The binder covers a patch of 1,4-dihydroxy-2-naphthoyl-CoA hydrolase, a menaquinone biosynthesis enzyme from Actinomycetota, where a strand lies beside a helix. The strand offers backbone groups and a mix of acidic and nonpolar side chains, while the helix presents a largely nonpolar face. All structures and effects on binding described here are computed estimates, untested by experiment.

Target sequence: MLRTAGTLVERMGIELVEAAPERLVATMPVAGNTQPYGLLHGGASVVLAETLGSVGAALHAGPDRVAVGVDVNATHHRAVREGTVTGTAEPLHLGRTTASYQVVVTDEAGRRVCTARITSQLRDAPPR

Starting nanobody sequence: QVQLQESGGGLVQPGGSLRLSCIASGRTSSIAYVGWFRQVPGKERTFVSGINWNRGSAYYVNSVKGRFTISRDRAKNTVYLQMNSLKPEDTAVYYCAAFDLAASRFYWGQGTQVTVSS

Structure prediction before any mutation:
Amino acid sequence: MLRTAGTLVERMGIELVEAAPERLVATMPVAGNTQPYGLLHGGASVVLAETLGSVGAALHAGPDRVAVGVDVNATHHRAVREGTVTGTAEPLHLGRTTASYQVVVTDEAGRRVCTARITSQLRDAPPR
Amino acid sequence: QVQLQESGGGLVQPGGSLRLSCIASGRTSSIAYVGWFRQVPGKERTFVSGINWNRGSAYYVNSVKGRFTISRDRAKNTVYLQMNSLKPEDTAVYYCAAFDLAASRFYWGQGTQVTVSS
């Protein structure tokens, strides 16, 4: 019962809702992910975005390659105090050696909270 | 290390049904998401359906919504895809894939052939 306890995704309450190379969606609660003044920590938005970009790149990589994150860029637009935020990822580029996703984090009213770009390098998978 | 084995494919007439199974073995404790994908020779693999392992929430591509149902049995480490009202365009090799949080990667099965033909 403790096998997944302690992972960052688990500790932050990130839940994957949709997962396809062309579109990924996940949610994350504000509670438990706040900065000292009680607002959603900007870094938490980055973790949500990185998770979505990494899953998308891994789906694109397929069985013979692995995706390794190489760049994260994020801009924070709006504070959030409570509720749940939603990350939505769509591809900017799905190539043989690189995959890039844009992730938009929105609040419950659909307002833009964070915009991120996640880039991964695709490498041959090690033998099983 | 996670191993996945698909089964349940076969030849069926249009309008027919098949149920695919995907049994996971090995280190399955950090699997977060399992999906079904399909591939026609010469084309890219495309997403069909997925399920959140812990919550059981299901997602479907529009072309199969209402015809396919994904489910999971956590006790058996198995994911199912019930495919009803099958059409010739559903013909493909079907793969299951599991996302392992600890490894930060998908593990893929070897595939099972589904052929829908008169």
């Amino acid at each position: 019962m403790l096998r997944t306890a302690g992972t960052l995704v688990e500790r932050m309450g990130i839940e994957l809702v949709e997962a396809a190379p062309e579109r990924l969606v996940a949610t994350m609660p504000v509670a438990g992910n706040t900065q000292p003044y009680g607002l959603l920590h900007g870094g938490a938005s980055v973790v949500l975005a990185e998770t979505l970009g990494s899953v998308g790149a891994a789906l694109h990589a397929g069985p013979d390659r692995v995706a390794v994150g190489v760049d994260v860029n994020a801009t924070h637009h709006r504070a959030v105090r409570e509720g749940t935020v939603t990350g939505t990822a769509e591809p900017l580029h799905l190539g043989r050696t690189t995959a890039s996703y844009q992730v938009v984090v929105t609040d419950e009213a659909g307002r833009r909270v964070c915009t991120a770009r996640i880039t991964s390098q695709l490498r041959d998978a090690p033998p099983r | 290390q996670v191993q996945l084995q698909e089964s349940g494919g076969g030849l069926v007439q249009p309008g027919g049904s098949l149920r695919l199974s995907c049994i996971a073995s090995g280190r399955t404790s950090s699997i977060a998401y399992v999906g079904w994908f399909r591939q026609v020779p010469g084309k890219e693999r495309t997403f069909v359906s997925g399920i959140n392992w812990n919550r059981g929430s299901a997602y479907y591509v529009n072309s199969v919504k209402g015809r396919f149902t994904i489910s999971r049995d956590r006790a058996k480490n198995t994911v199912y895809l019930q495919m009803n009202s099958l059409k010739p365009e559903d013909t493909a090799v079907y793969y299951c894939a599991a996302f392992d949080l600890a490894a930060s990667r998908f593990y893929w099965g070897q595939g099972t052939q589904v052929t829908v033909s008169s």

Numbering is sequential along each chain and follows no antibody scheme. Binder residues Y33, F47, N52, R55 and Y59 meet the target strand, E15 to A20, while binder F37, F99 and F106 cover the helix around V55, A58 and L59. Each trial modifies the template, the best design so far.

## Trial 1: L101→M

Binder L101, in CDR3, rests against target V9. With L101→M present, the binder's hold is predicted to stay about the same, and the template is unchanged. Methionine also reaches V9, although the pose shifts, so one nonpolar side chain apparently stands in for another.

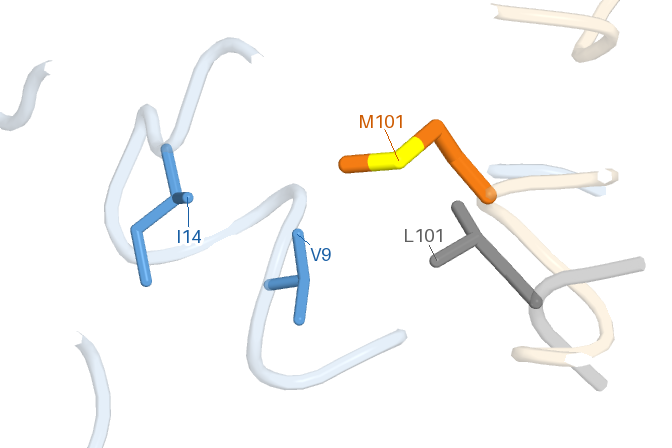
L101→M is shown with target V9 and I14, the old side chain in gray, the new in orange and target residues in blue. Throughout, dashed lines are the polar contacts of just the one model drawn; a bond that most other predictions lack is treated as absent in the text.

## Trial 2: R55→Q + L101→Y

Binder R55, in CDR2, lies against target E15, and L101 against target V9. In the models, the double substitution performs like the template and is not kept. Tyrosine maintains the V9 contact, while glutamine only grazes E15. Neither original side chain seems essential in this pose.

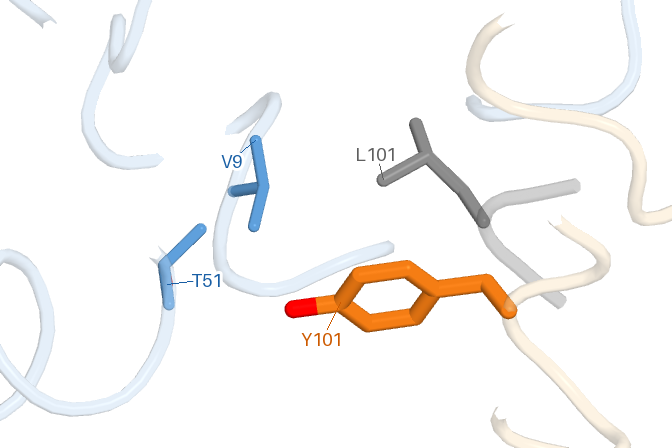
L101→Y is shown with target V9 and T51.

## Trial 3: S29→K

Binder S29, in CDR1, just brushes target R3. Incorporating S29→K is expected to leave affinity much as it is, so the template stands. The pose moves and lysine finds no lasting partner, suggesting a peripheral position.

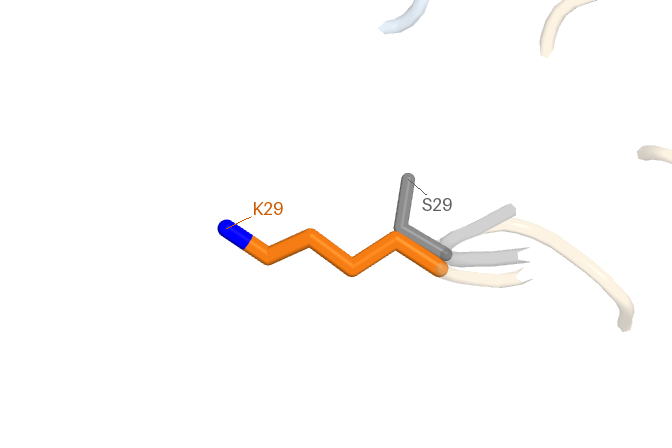
S29→K is shown with the old binder laid onto the new pose.

## Trial 4: N52→V + L101→M

Binder N52, in CDR2, hydrogen-bonds to the backbone of target L16, and L101 touches target V9. For the binder carrying both substitutions, predicted association is favored, and it becomes the template.

In a shifted pose, valine lies against target L16 and V17, while methionine has no steady contact. Because L101→M alone is neutral, the gain probably comes from valine's nonpolar packing, at least alongside M101.

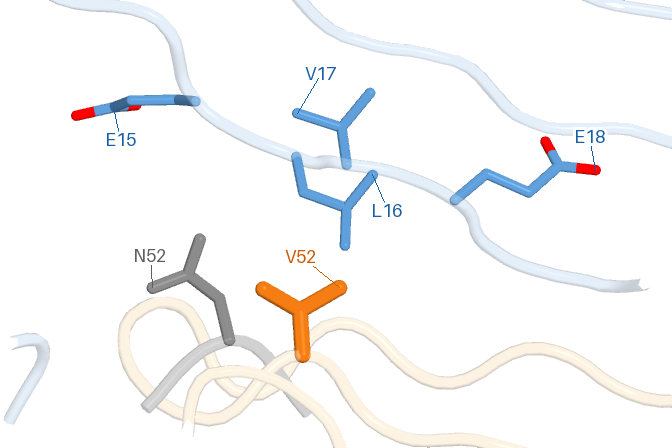
N52→V is shown with target E15, L16, V17 and E18.

## Trial 5: V52→N + A103→G

Binder V52 contacts target L16 and V17, whereas A103, in CDR3, has no regular partner. The computed verdict is a loss, and the pair is discarded. The binder shifts, and asparagine gives up the packing without recovering its hydrogen bond. That may explain the loss, though this trial alone cannot separate the substitutions.

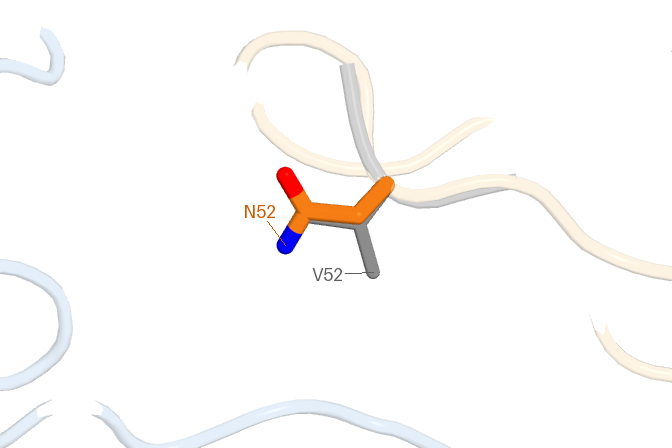
V52→N is shown with the old binder superimposed on the new pose.

## Trial 6: A103→G

Binder A103, which lacks a steady target contact, now changes alone. The binder with A103→G roughly matches the template in predicted binding, and alanine stays. Glycine likewise makes no lasting contact, although the pose shifts. This points to V52→N as the cause of the preceding loss.

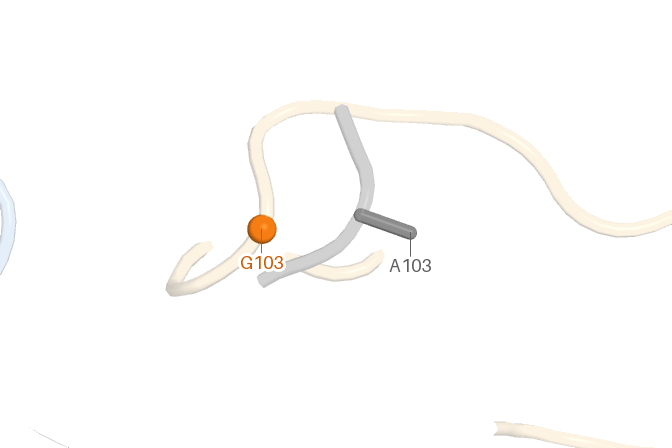
A103→G is shown, with no target residue close enough to draw.

## Trial 7: F106→Y

Binder F106, in CDR3, covers target V55, A58 and L59. With F106→Y in place, the modeled hold loosens, so phenylalanine is retained. Tyrosine keeps A58 and L59 but loses V55, and new CDR2 contacts do not compensate. Its hydroxyl is probably a poor fit for this nonpolar face, since burying a polar group without a partner is costly.

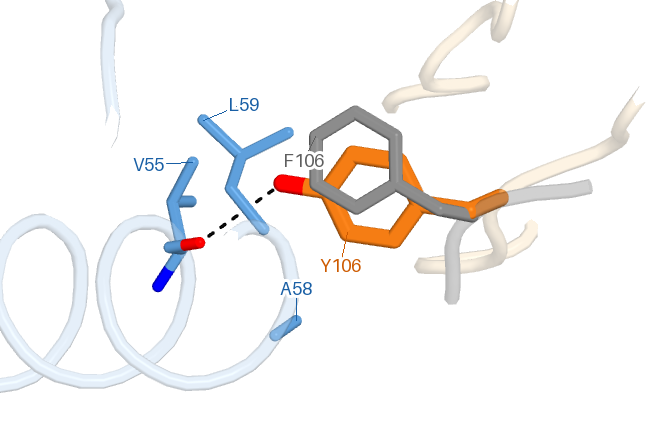
F106→Y is shown with target V55, A58 and L59.

## Trial 8: Y59→E

Binder Y59, in CDR2, lies along target V17 and E18 and hydrogen-bonds to the V17 backbone. The variant is predicted to perform like the template and is not adopted.

Glutamate sits near the like charge of target E18, and binder R55 loses the salt bridge it makes to target E15 in this template. Two new contacts may offset these costs: binder S57 hydrogen-bonds to the target V17 backbone, and binder A102 meets target T4.

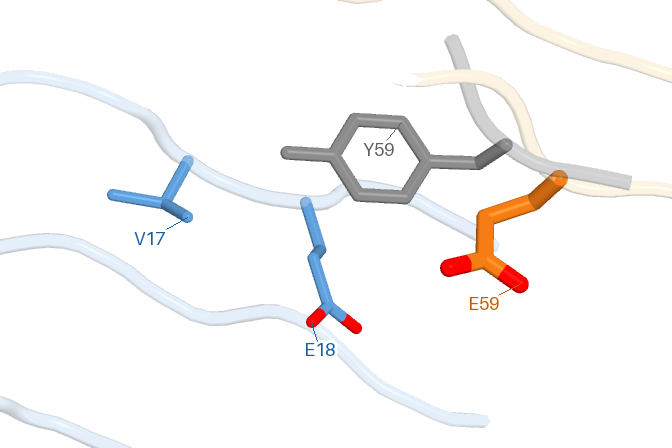
Y59→E is shown with target V17 and E18.

## Trial 9: R55→D

Binder R55 pairs with target E15 and leans on V17. Incorporating R55→D reduces predicted affinity, so arginine remains. The pose shifts, and aspartate holds neither contact. A short, negative side chain probably suits this acidic strand poorly. Neutral glutamine is tolerated in trial 2, on an earlier template, so repulsion may matter more than the missing arginine.

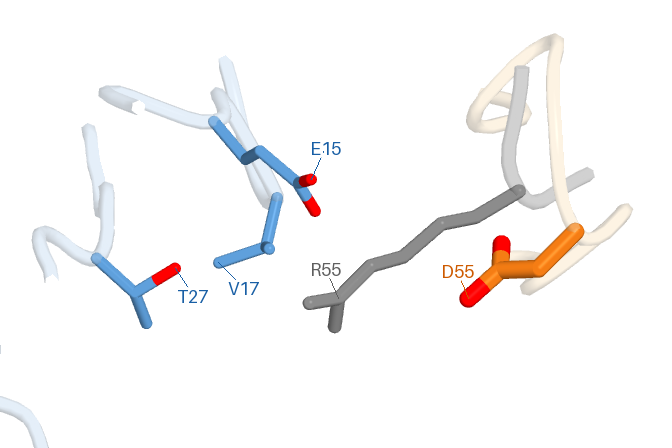
R55→D is shown with target E15, V17 and T27.

## Trial 10: Y33→I

Binder Y33, in CDR1, contacts target L16 and A19 and hydrogen-bonds to the A19 backbone. The binder with Y33→I is predicted to outbind the template and replaces it.

Isoleucine fits against target L16, E18 and A19. Binder Y59 now touches A19 and takes up a hydrogen bond to its backbone, while binder F99 gains contact with target L16. The smaller, branched side chain seems to preserve nonpolar packing while letting its neighbors settle onto the strand.

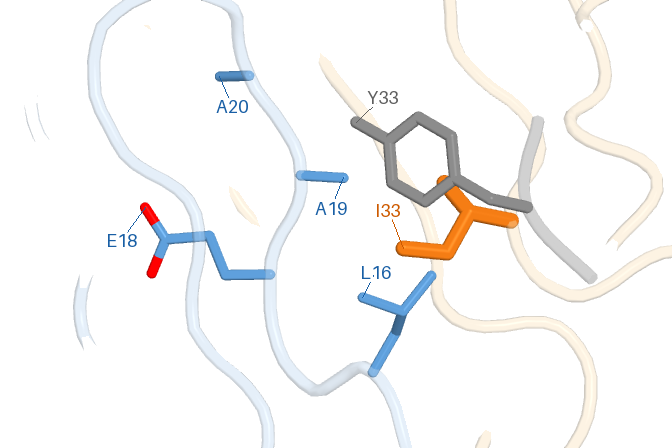
Y33→I is shown with target L16, E18, A19 and A20.

## Trial 11: Y59→F + F99→I

Binder Y59 touches target E18 and A19 and bonds to the A19 backbone, while F99, in CDR3, spans target L16 and V55. The modeled result is a loss, and neither substitution is kept.

The pose changes, with F59 sliding to target A20, P21 and E22 and I99 only skimming A58. Phenylalanine lacks tyrosine's hydrogen-bonding hydroxyl, and isoleucine may be too short to bridge strand and helix. Either or both could be responsible.

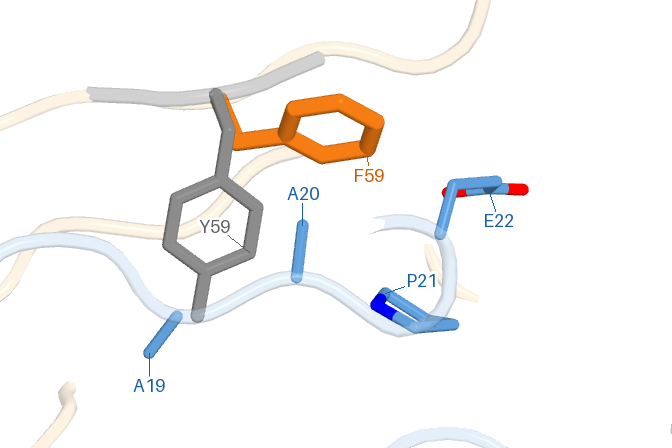
Y59→F is shown with target A19, A20, P21 and E22, the old binder laid onto the new pose.

## Trial 12: V34→I

Binder V34, in CDR1, makes no sustained contact with the target. The binder with V34→I falls below the template in predicted binding and is set aside. Isoleucine has no steady contact either, yet the pose shifts. New contacts form elsewhere, but binder F37 leaves target P21, and binder Y59 loses target E18 and its bond to A19. The effect appears indirect, perhaps through packing inside the nanobody.

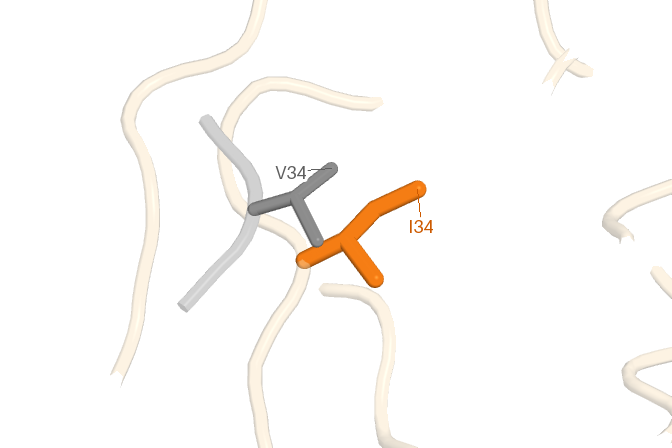
V34→I is shown, with no target residue near enough to draw.

## Trial 13: S30→F + F99→D

Binder S30, in CDR1, has no stable target partner, while F99 bridges target L16 and V55. With both substitutions present, the predicted hold loosens greatly, and the template stands.

In a shifted pose, F30 reaches target R3 and T4, but D99 scarcely meets V55, and binder Y59 again loses its backbone bond. Placing a charge where a ring covered nonpolar surface is a plausible cause, although neither substitution is tested alone.

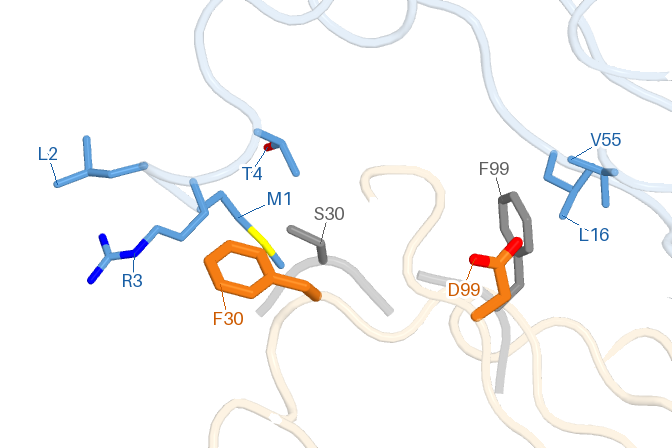
S30→F + F99→D is shown with target residues including R3, T4, L16 and V55.

## Trial 14: V52→N

In the current template, binder V52 touches only target V17. Assessed in the models, the binder with V52→N outperforms the template and takes its place.

Asparagine hydrogen-bonds to the backbone of both target L16 and V17, while binder M101 loses a contact with target V9. The same substitution finds no partner in trial 5, where the binder still carries Y33. The likely explanation is that I33 positions the binder so that the amide can reach the strand, since hydrogen bonds demand precise geometry.

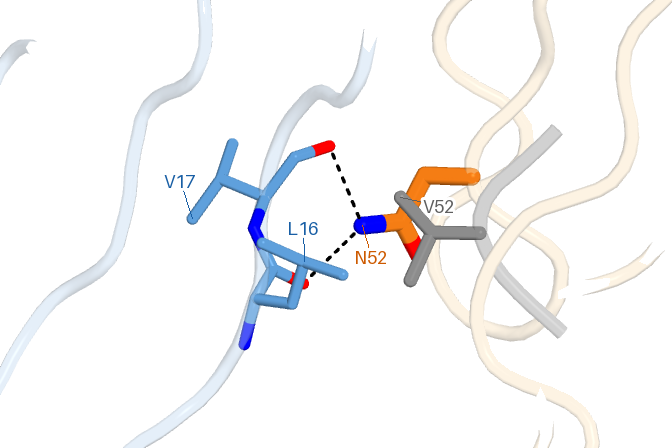
V52→N is shown with target L16 and V17.

## Trial 15: A102→K

Binder A102, in CDR3, sits against target T4. Incorporating A102→K makes little difference to predicted affinity, and it is not carried forward. Lysine only brushes target T7 and E10, probably too loosely to profit from the opposite charge of E10.

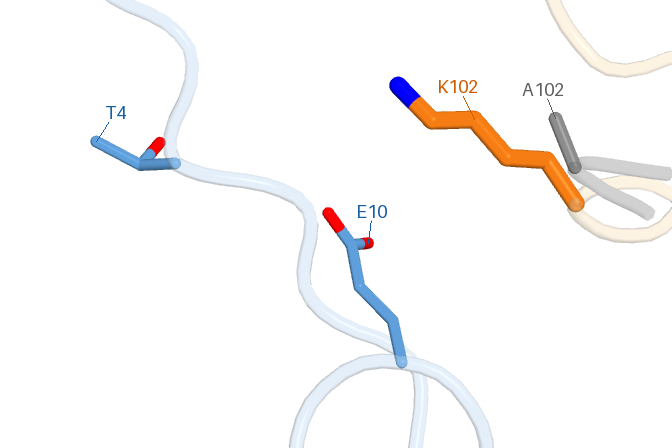
A102→K is shown with target T4 and E10.

## The resulting design

The best design comes from trial 14 and carries Y33→I + L101→M, with position 52 back at its original asparagine. Its interface is modeled with confidence, and it is predicted to bind far better than the starting nanobody. Since L101→M alone is neutral, Y33→I appears to be the decisive change.

Final sequence: QVQLQESGGGLVQPGGSLRLSCIASGRTSSIAIVGWFRQVPGKERTFVSGINWNRGSAYYVNSVKGRFTISRDRAKNTVYLQMNSLKPEDTAVYYCAAFDMAASRFYWGQGTQVTVSS

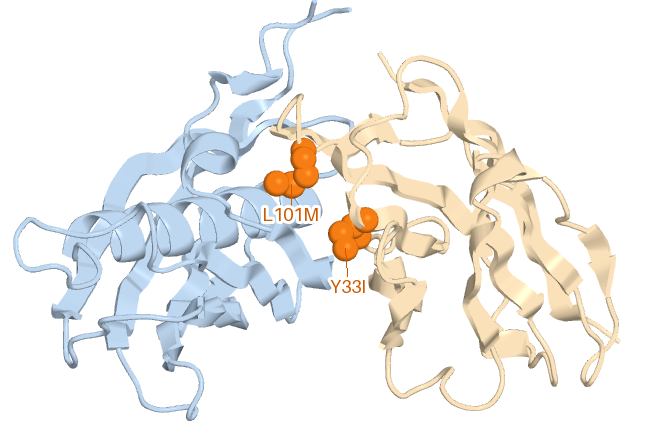
The final complex is shown with the target in pale blue, the binder in pale orange and side chains that differ from the start as orange spheres.

## What the target asks of a binder

Along the target strand, the predictions favor compact nonpolar packing combined with backbone hydrogen bonds. Isoleucine at binder position 33 supplies the packing, with N52 and Y59 providing the bonds. Valine is preferred at 52 only in the Y33 background, so these two positions are best judged together. Binder R55 complements target E15, and aspartate there is disfavored.

Over the target helix, the predictions favor nonpolar aromatic rings at binder positions 99 and 106. Framework residues F37, F47 and W108 complete the interface, though they are never varied. Binder positions 29 and 101 to 103 tolerate the substitutions tried but offer no evident gain. The models argue against a hydroxyl at 106, extra bulk at 34 and, on the evidence of paired substitutions only, a smaller or charged side chain at 99.